# Tuning a nanobody against a Mucilaginibacter alpha/beta barrel protein

The target was a stress responsive alpha/beta barrel protein from Mucilaginibacter. The site was a largely helical surface where acidic side chains sit among exposed valines and leucines.

Target sequence: MITDAFVHNVFFWLKNPADTATFVEGVKGLANIKHLRDVHVGVPVPSDKPIIESSYHVSLLTIFNSVEDHDLYQVDPIHEDFLANYVKQYVERVMVTDSVDA

Starting nanobody (VHH): QVQLVESGGGLVQAGGSLRLSCAASGFTASIEFSRWYRQAPGKEREWVAAIKLSRDATYYADSVKGRFTISRDNAKNTVYLQMNSLKPEDTAVYYCNVREWLENFGVDSYWGQGTQVTVSA

Folding the sequences together gives this model.
Amino acid sequence: MITDAFVHNVFFWLKNPADTATFVEGVKGLANIKHLRDVHVGVPVPSDKPIIESSYHVSLLTIFNSVEDHDLYQVDPIHEDFLANYVKQYVERVMVTDSVDA
Amino acid sequence: QVQLVESGGGLVQAGGSLRLSCAASGFTASIEFSRWYRQAPGKEREWVAAIKLSRDATYYADSVKGRFTISRDNAKNTVYLQMNSLKPEDTAVYYCNVREWLENFGVDSYWGQGTQVTVSA
Repeated sequence: MITDAFVHNVFFWLKNPADTATFVEGVKGLANIKHLRDVHVGVPVPSDKPIIESSYHVSLLTIFNSVEDHDLYQVDPIHEDFLANYVKQYVERVMVTDSVDA
Repeated sequence: QVQLVESGGGLVQAGGSLRLSCAASGFTASIEFSRWYRQAPGKEREWVAAIKLSRDATYYADSVKGRFTISRDNAKNTVYLQMNSLKPEDTAVYYCNVREWLENFGVDSYWGQGTQVTVSA
């Protein structure tokens, strides 16, 4: 079980889905930020079940040891470059969830 | 239009102090972070300090921890960087940066023009 964690989940809808591979390369660059405990970059599994959200193009799961490590991730120059060079250019919509241990 | 105005830079001897100011105007949404970065000649821009405004949480790069203090004055929409015990390696152009939440679709960040800090031996 993942415990003692701040979990930051992000789902990206792109302006143009044809840019998915390029955007994934940008997202993978975030793994170089030293404040991460763990990271997963994904694409949706196709589904026609109504309860399964599969309309996003890229998912990012980041796990931190604390809220402070998440804040340090957010201010890292690599993260700022990601926002400027990838999010601003390619992203139409995001959904974010943040959680801690129950 | 969003404007950031830095001030307070200058020439100072090693061991001295300076206080930088970043006055912000034109924001229409909640400011998430105010931050300071610096760039020395021939080097990449590096992060120095940040304040997350919702929690008043402050963060510092290891190279400045214990010497620099970031703070804010909400009434003036101004963020300060108090720099004490300055060293020649602190010589750089210092940039203010503000991250703003935009409704529905994420964040935008804004940069000032920079203020020069020169620390002589």

All structures and effects on binding here are computed estimates, plausible at best, and none was measured. Numbering is sequential along each chain and follows no antibody scheme.

In the starting model, the nanobody's Phe33, Lys52, Arg55 and Tyr59 surrounded target Asp71, while its Arg35, Arg99 and Ser109 engaged target Glu80. Each variant was made from, and compared with, the best design so far, called the reference. Residues belong to the nanobody unless marked as the target's.

## 1. Lys52Leu, Arg55Asn, Arg99Leu

Combining Lys52Leu and Arg55Asn in CDR2 with Arg99Leu in CDR3 was predicted to be severely damaging. Lys52 and Arg55 had formed salt bridges with target Asp71, while Arg99 had paired with target Glu80 and hydrogen-bonded to target Gln74 and His79. The variant could not be placed reliably. Removing so much positive charge opposite an acidic surface was the likely cause, although no single mutation can be blamed.

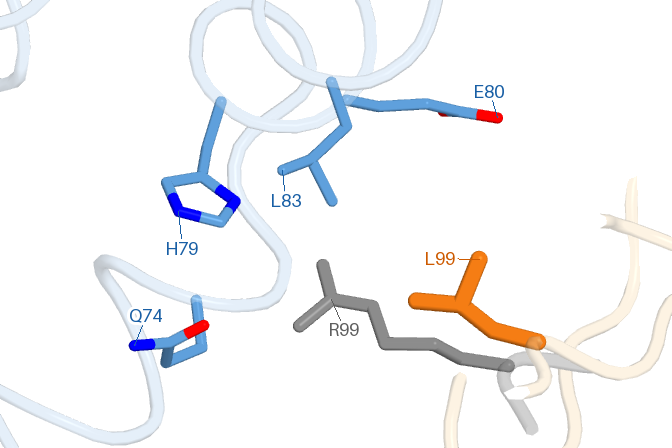
Arg99Leu, with the old side chain gray, the new one orange, and target Gln74, His79, Glu80 and Leu83 blue. Only one of the repeated predictions is pictured each time, with dashes for its possible hydrogen bonds; the discussion ignores those that don't recur across predictions.

## 2. Ala57His

Ala57His in CDR2 was predicted to be tolerated, without a gain, so the reference stayed. Alanine had only grazed target Asp71, and histidine found no lasting partner. Contacts added elsewhere, Lys52 against target Asp71 and Trp111 against target Glu80, made no evident difference.

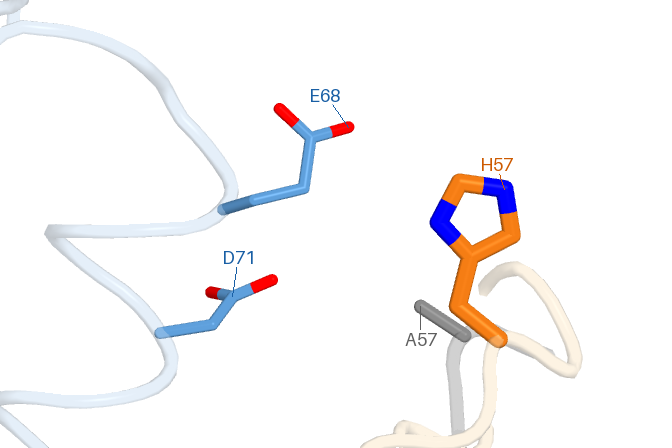
Ala57His beside target Glu68 and Asp71.

## 3. Lys52Gln, Val107Ile, Ser109Tyr

With Lys52Gln in CDR2 and Val107Ile and Ser109Tyr in CDR3, the modelled interaction got weaker. The original residues had supplied, respectively, a salt bridge to target Asp71, packing against target Leu83 and a hydrogen bond to target Glu80. No dependable arrangement emerged for the variant. Either the lost charge or the bulky tyrosine could have contributed.

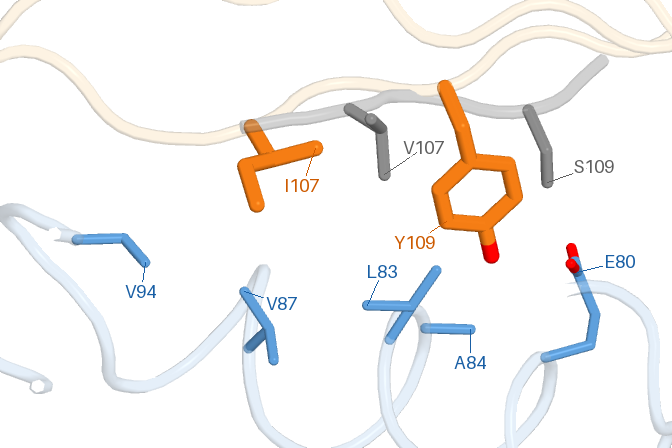
Ser109Tyr and Val107Ile with target Glu80, Leu83, Ala84, Val87 and Val94.

## 4. Phe33Tyr, Arg55Lys, Tyr59Asn

The variant carrying Phe33Tyr in CDR1 with Arg55Lys and Tyr59Asn in CDR2 came out far behind in the prediction. Phe33 had rested against target Asp71, Gln74 and Val75. Tyr59 had covered target Glu68, Asp71 and Leu72, hydrogen-bonding to the aspartate with which Arg55 also paired. The new geometry was uncertain, but all three mutations fell around that acid and plausibly disturbed a close fit.

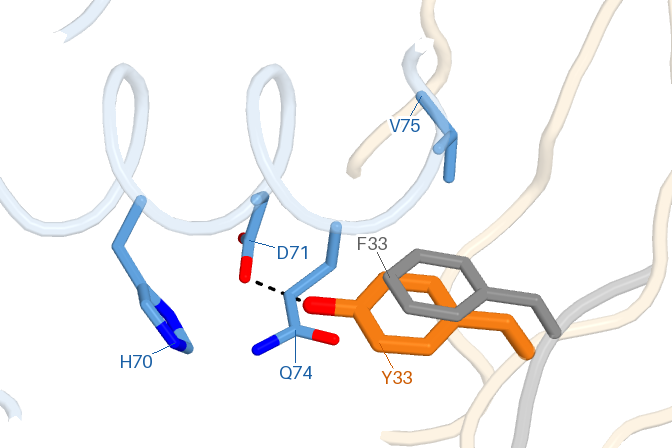
Phe33Tyr near target His70, Asp71, Gln74 and Val75.

## 5. Val107Leu

Val107Leu in CDR3 came out about level in the prediction and was not kept. Valine had leaned on target Leu83, whereas leucine only brushed target Lys88. Meanwhile Arg55 gained contact with target Val67, and Phe105 with target Val94, so losses and gains may have cancelled.

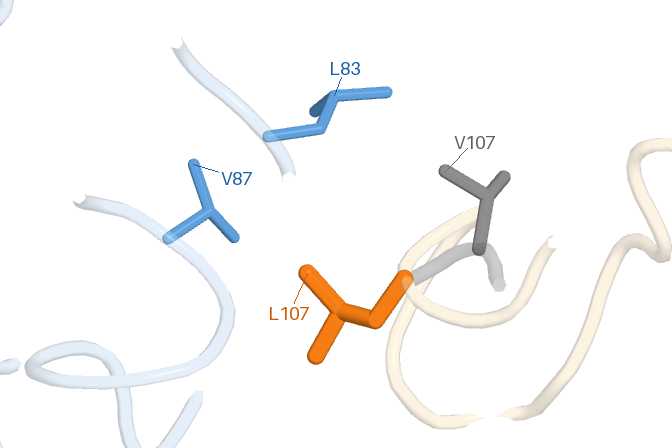
Val107Leu alongside target Leu83 and Val87.

## 6. Phe33Glu, Phe105Tyr, Ser109Asn

Phe33Glu in CDR1, with Phe105Tyr and Ser109Asn in CDR3, was predicted to be advantageous, and this became the reference. The contacts did not readily explain why. Glu33 kept only a faint touch on target Val75, Asn109 lacked serine's hydrogen bond to target Glu80, and Tyr37, Trp47 and Ala50 lost contacts around target Val75 and Pro77.

On the other hand, Arg55 settled against target Val67. Where Phe105 had skimmed target Glu92 and Arg93, tyrosine lightly reached a wider patch comprising target Val87, Lys88, Val91, Glu92 and Val94. The mutations' separate effects remained unknown.

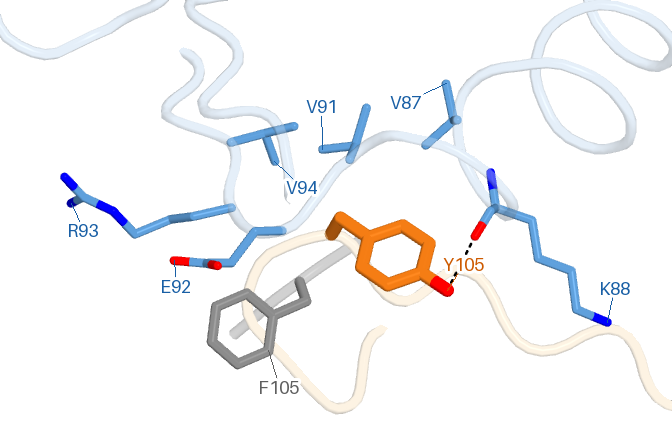
Phe105Tyr with target Val87, Lys88 and Val91 through Val94.

## 7. Glu33Phe, Ser34Met, Gly106Pro

Glu33Phe and Ser34Met in CDR1, together with Gly106Pro in CDR3, made the modelled interaction stronger, and all were carried forward. The restored phenylalanine again covered target Asp71, Gln74 and Val75, probably suiting that patch better than a negative charge did. Position 34 had no stable contact before or after.

Unlike glycine, Pro106 nestled against target Leu83 and Val87. Arg99 and Trp101 also gained packing with that leucine, and Asp108 formed a salt bridge with target Lys88. Proline may have stiffened the loop while adding nonpolar surface, but its contribution was not isolated.

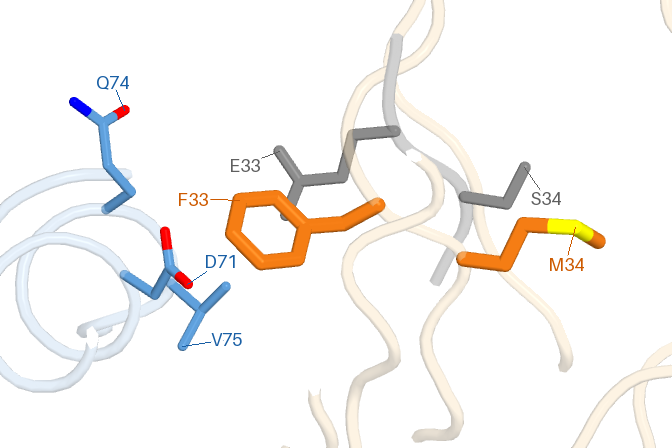
Glu33Phe and Ser34Met with target Asp71, Gln74 and Val75.

## 8. Tyr59Gln

Tyr59Gln alone, in CDR2, was predicted to be highly damaging. Tyrosine had lain across target Glu68, Asp71 and Leu72 and hydrogen-bonded to the aspartate, and without it the nanobody had no convincing placement. Glutamine can also form hydrogen bonds, which suggests that the ring's broad surface, or the way it positioned the hydroxyl, mattered.

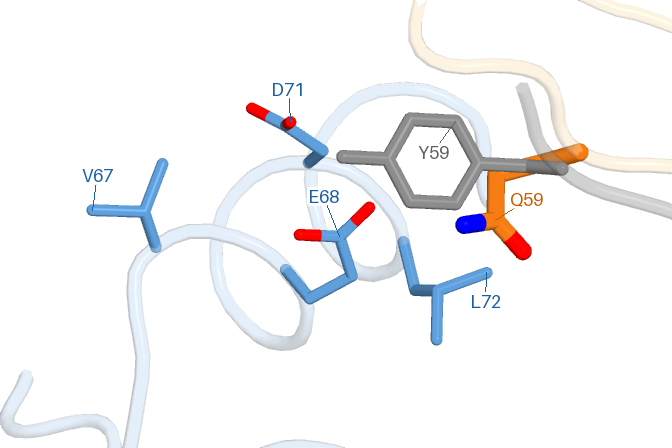
Tyr59Gln next to target Val67, Glu68, Asp71 and Leu72.

## 9. Arg35Gly, Tyr59Val, Asn109Lys

With Arg35Gly, Tyr59Val and Asn109Lys, one in each CDR, the modelled interaction got much weaker. Glycine gave up arginine's contact with target Val75 and its salt bridge to target Glu80. Of tyrosine's partners, the shorter Val59 retained only target Leu72, and Phe33 also lost contact with target Asp71. Lys109 did form a salt bridge with target Glu80, which asparagine had scarcely reached, but this apparently could not offset the losses.

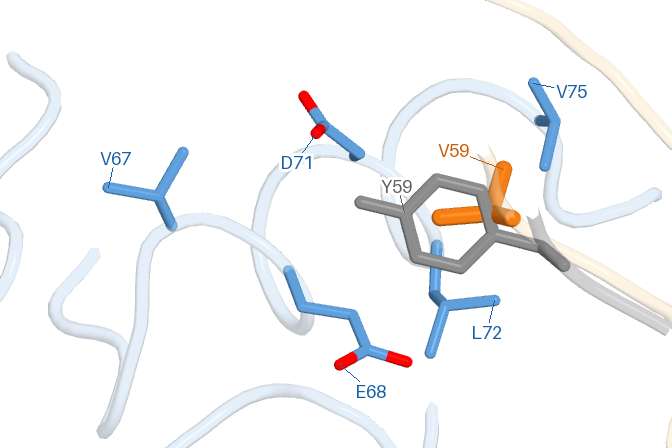
Tyr59Val with target Val67, Glu68, Asp71, Leu72 and Val75.

## 10. Lys52Arg

Lys52Arg in CDR2 came out behind in the prediction. Arginine preserved the salt bridge to target Asp71 and added packing there, so the local contacts did not account for the result. Trp101 lost contact with target Leu83, perhaps because the larger charged group nudged the interface.

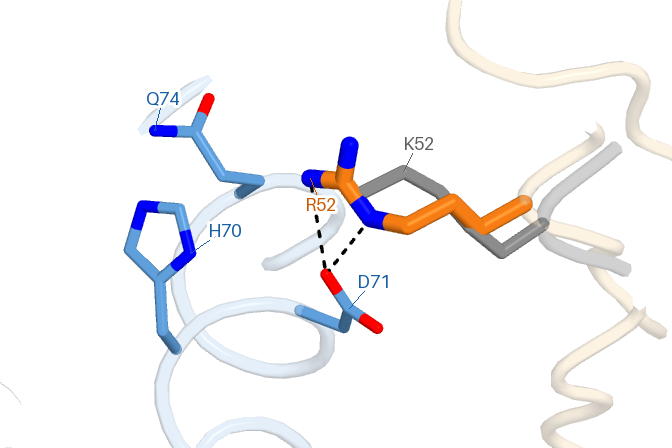
Lys52Arg beside target His70, Asp71 and Gln74.

## 11. Phe33Tyr, Tyr59Lys, Tyr105Asp

The combination of Phe33Tyr, Tyr59Lys and Tyr105Asp was predicted to be very damaging. Phe33 and Tyr59 had flanked target Asp71. Over in CDR3, Tyr105 had lain against target Val87 and Val91 and hydrogen-bonded to the backbone of target Val87 and Lys88. The new complex was too uncertain to interpret, though losing aromatic rings at both patches was a plausible cause.

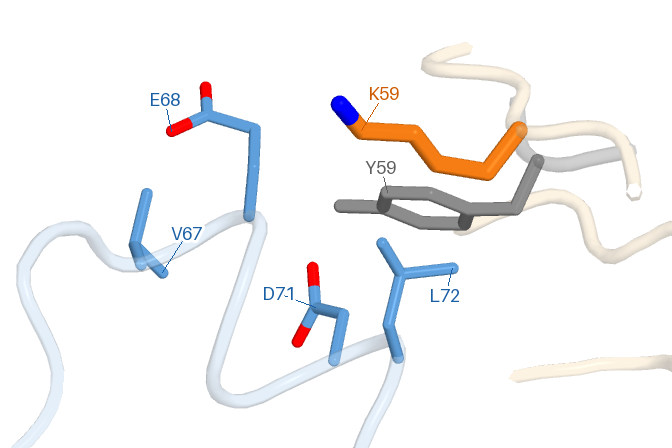
Tyr59Lys near target Val67, Glu68, Asp71 and Leu72.

## 12. Arg55Lys, Pro106Glu, Asp108Val

Arg55Lys in CDR2, plus Pro106Glu and Asp108Val in CDR3, left the modelled interaction far weaker. Despite its charge, Lys55 lost the salt bridge to target Asp71 and merely skimmed target Val67. Glu106 traded proline's packing against target Leu83 and Val87 for a glancing contact with target Lys88, and Val108 could not replace aspartate's ion pair with that lysine. Any of these losses may have mattered.

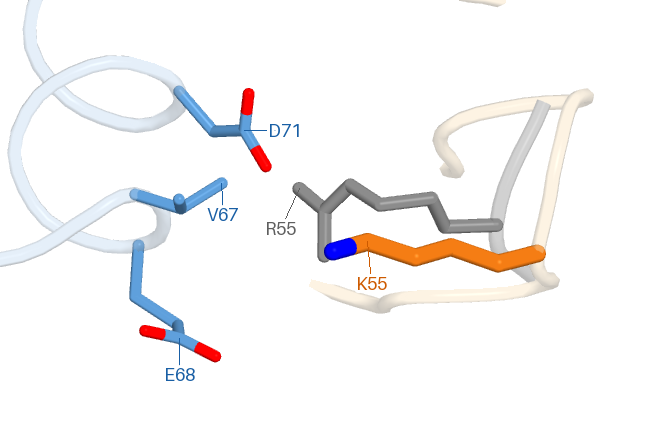
Arg55Lys with target Val67, Glu68 and Asp71.

## 13. Glu32Asp

Glu32Asp in CDR1 came out ahead in the prediction and became the reference. Glutamate had just reached target Gln74, while the shorter aspartate made no persistent contact. Elsewhere, Lys52 gained packing with target Asp71 and Asn104 with target Val96, although Tyr105 lost its hydrogen bond to the backbone of target Lys88. The benefit was presumably indirect.

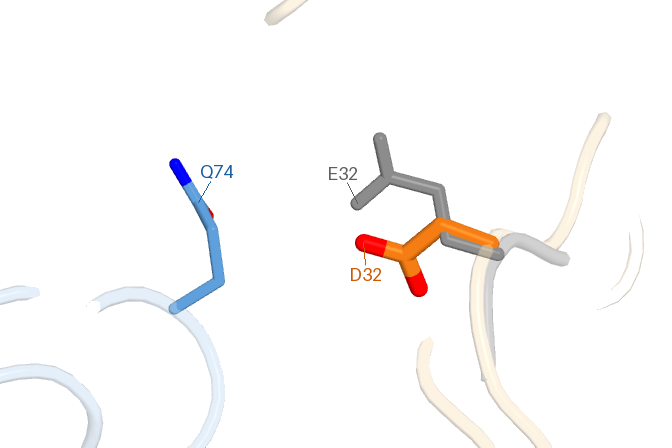
Glu32Asp and target Gln74.

## 14. Arg35Lys, Tyr59Phe, Asn104Lys

Spread across the three CDRs, Arg35Lys, Tyr59Phe and Asn104Lys came out far behind in the prediction. Lys35 maintained the salt bridge to target Glu80. Phe59 still rested on target Asp71 and Leu72 but, lacking a hydroxyl, lost the hydrogen bond, and it no longer reached target Glu68. Lys104 left target Val96 and only brushed target Val94, while Trp101 and Pro106 came off target Leu83. The missing hydroxyl was a reasonable suspect, but so was the loosened CDR3.

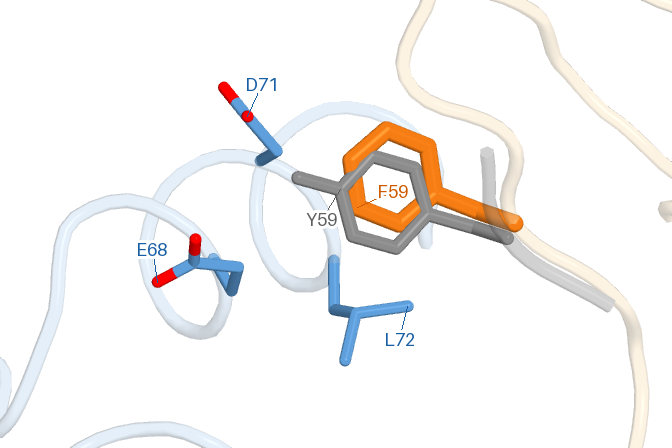
Tyr59Phe alongside target Glu68, Asp71 and Leu72.

## 15. Arg99Phe

Arg99Phe in CDR3 was predicted to be damaging. Phenylalanine kept contact with target Leu83 and reached target Lys88, but could not reproduce arginine's salt bridge to target Glu80. The nanobody shifted, with framework Arg45 pairing with that glutamate in place of Arg35, and both Lys52 and Arg55 losing packing. The charge at position 99 probably helped set the orientation.

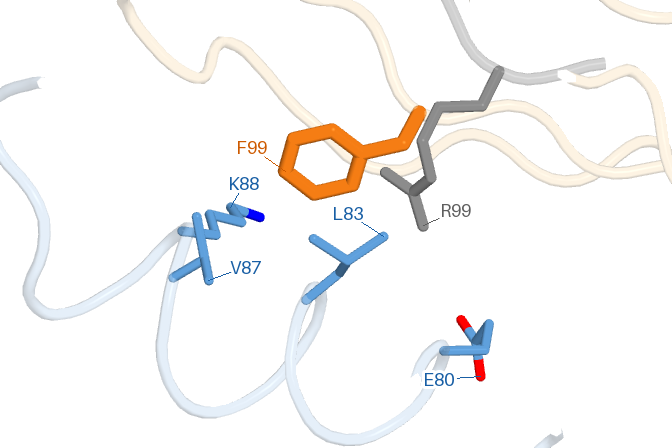
Arg99Phe with target Glu80, Leu83, Val87 and Lys88.

## 16. Val107Gly

With Val107Gly in CDR3, the modelled interaction got stronger, and the mutation was kept. Valine's backbone had hydrogen-bonded to target Lys88, whereas glycine had no consistent partner. However, Asn104 exchanged its contact with target Val96 for a backbone-to-backbone hydrogen bond with target Val94, in a strand. Tyr105 also gained hydrogen bonds to the backbone of target Val87 and Lys88. Glycine's flexibility may have let these neighbours settle more favourably.

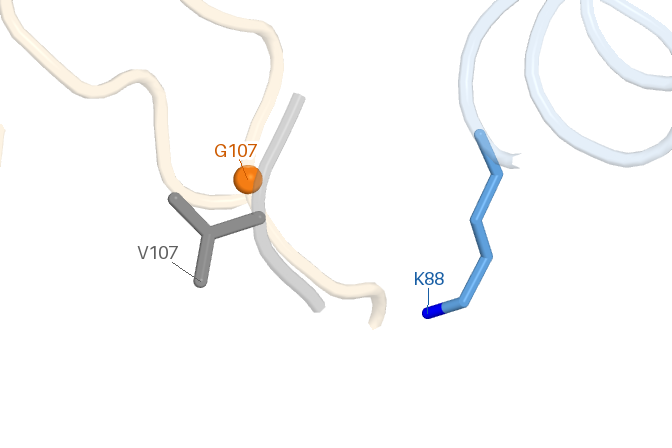
Val107Gly beside target Lys88.

## The resulting design and what the target wants

Variant 16 was the best overall, far ahead of the start in the prediction and with a confidently modelled interface. It carried Glu32Asp, Ser34Met, Phe105Tyr, Gly106Pro, Val107Gly and Ser109Asn.

Final sequence: QVQLVESGGGLVQAGGSLRLSCAASGFTASIDFMRWYRQAPGKEREWVAAIKLSRDATYYADSVKGRFTISRDNAKNTVYLQMNSLKPEDTAVYYCNVREWLENYPGDNYWGQGTQVTVSA

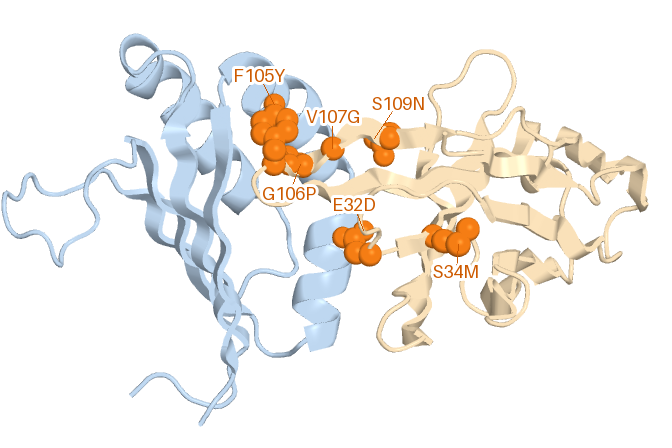
The whole final complex, with the target pale blue, the nanobody pale orange and side chains that differ from the start as orange spheres.

The predictions favoured positive charge and aromatic packing against the target's acidic helical surface. Around target Asp71, that meant Phe33, Lys52, Arg55 and especially Tyr59, which offered both a ring and a hydroxyl. Target Glu80 was best met by Arg35 and Arg99, with a hydrogen bond from Asn109.

Over target Leu83 and Val87, the favoured design presented the rings of Trp101, Tyr105 and Pro106, while Asp108 paired with target Lys88 and Asn104 bonded to the neighbouring strand. Smaller residues, aspartate at 32 and glycine at 107, were preferred despite making no steady contact themselves.

The predictions argued against replacing Tyr59, stripping away the basic residues, or putting acids at positions 105 and 106, although that last evidence came only from combined mutations. They also cautioned against assuming that a matching charge is enough, since even Lys52Arg fell behind.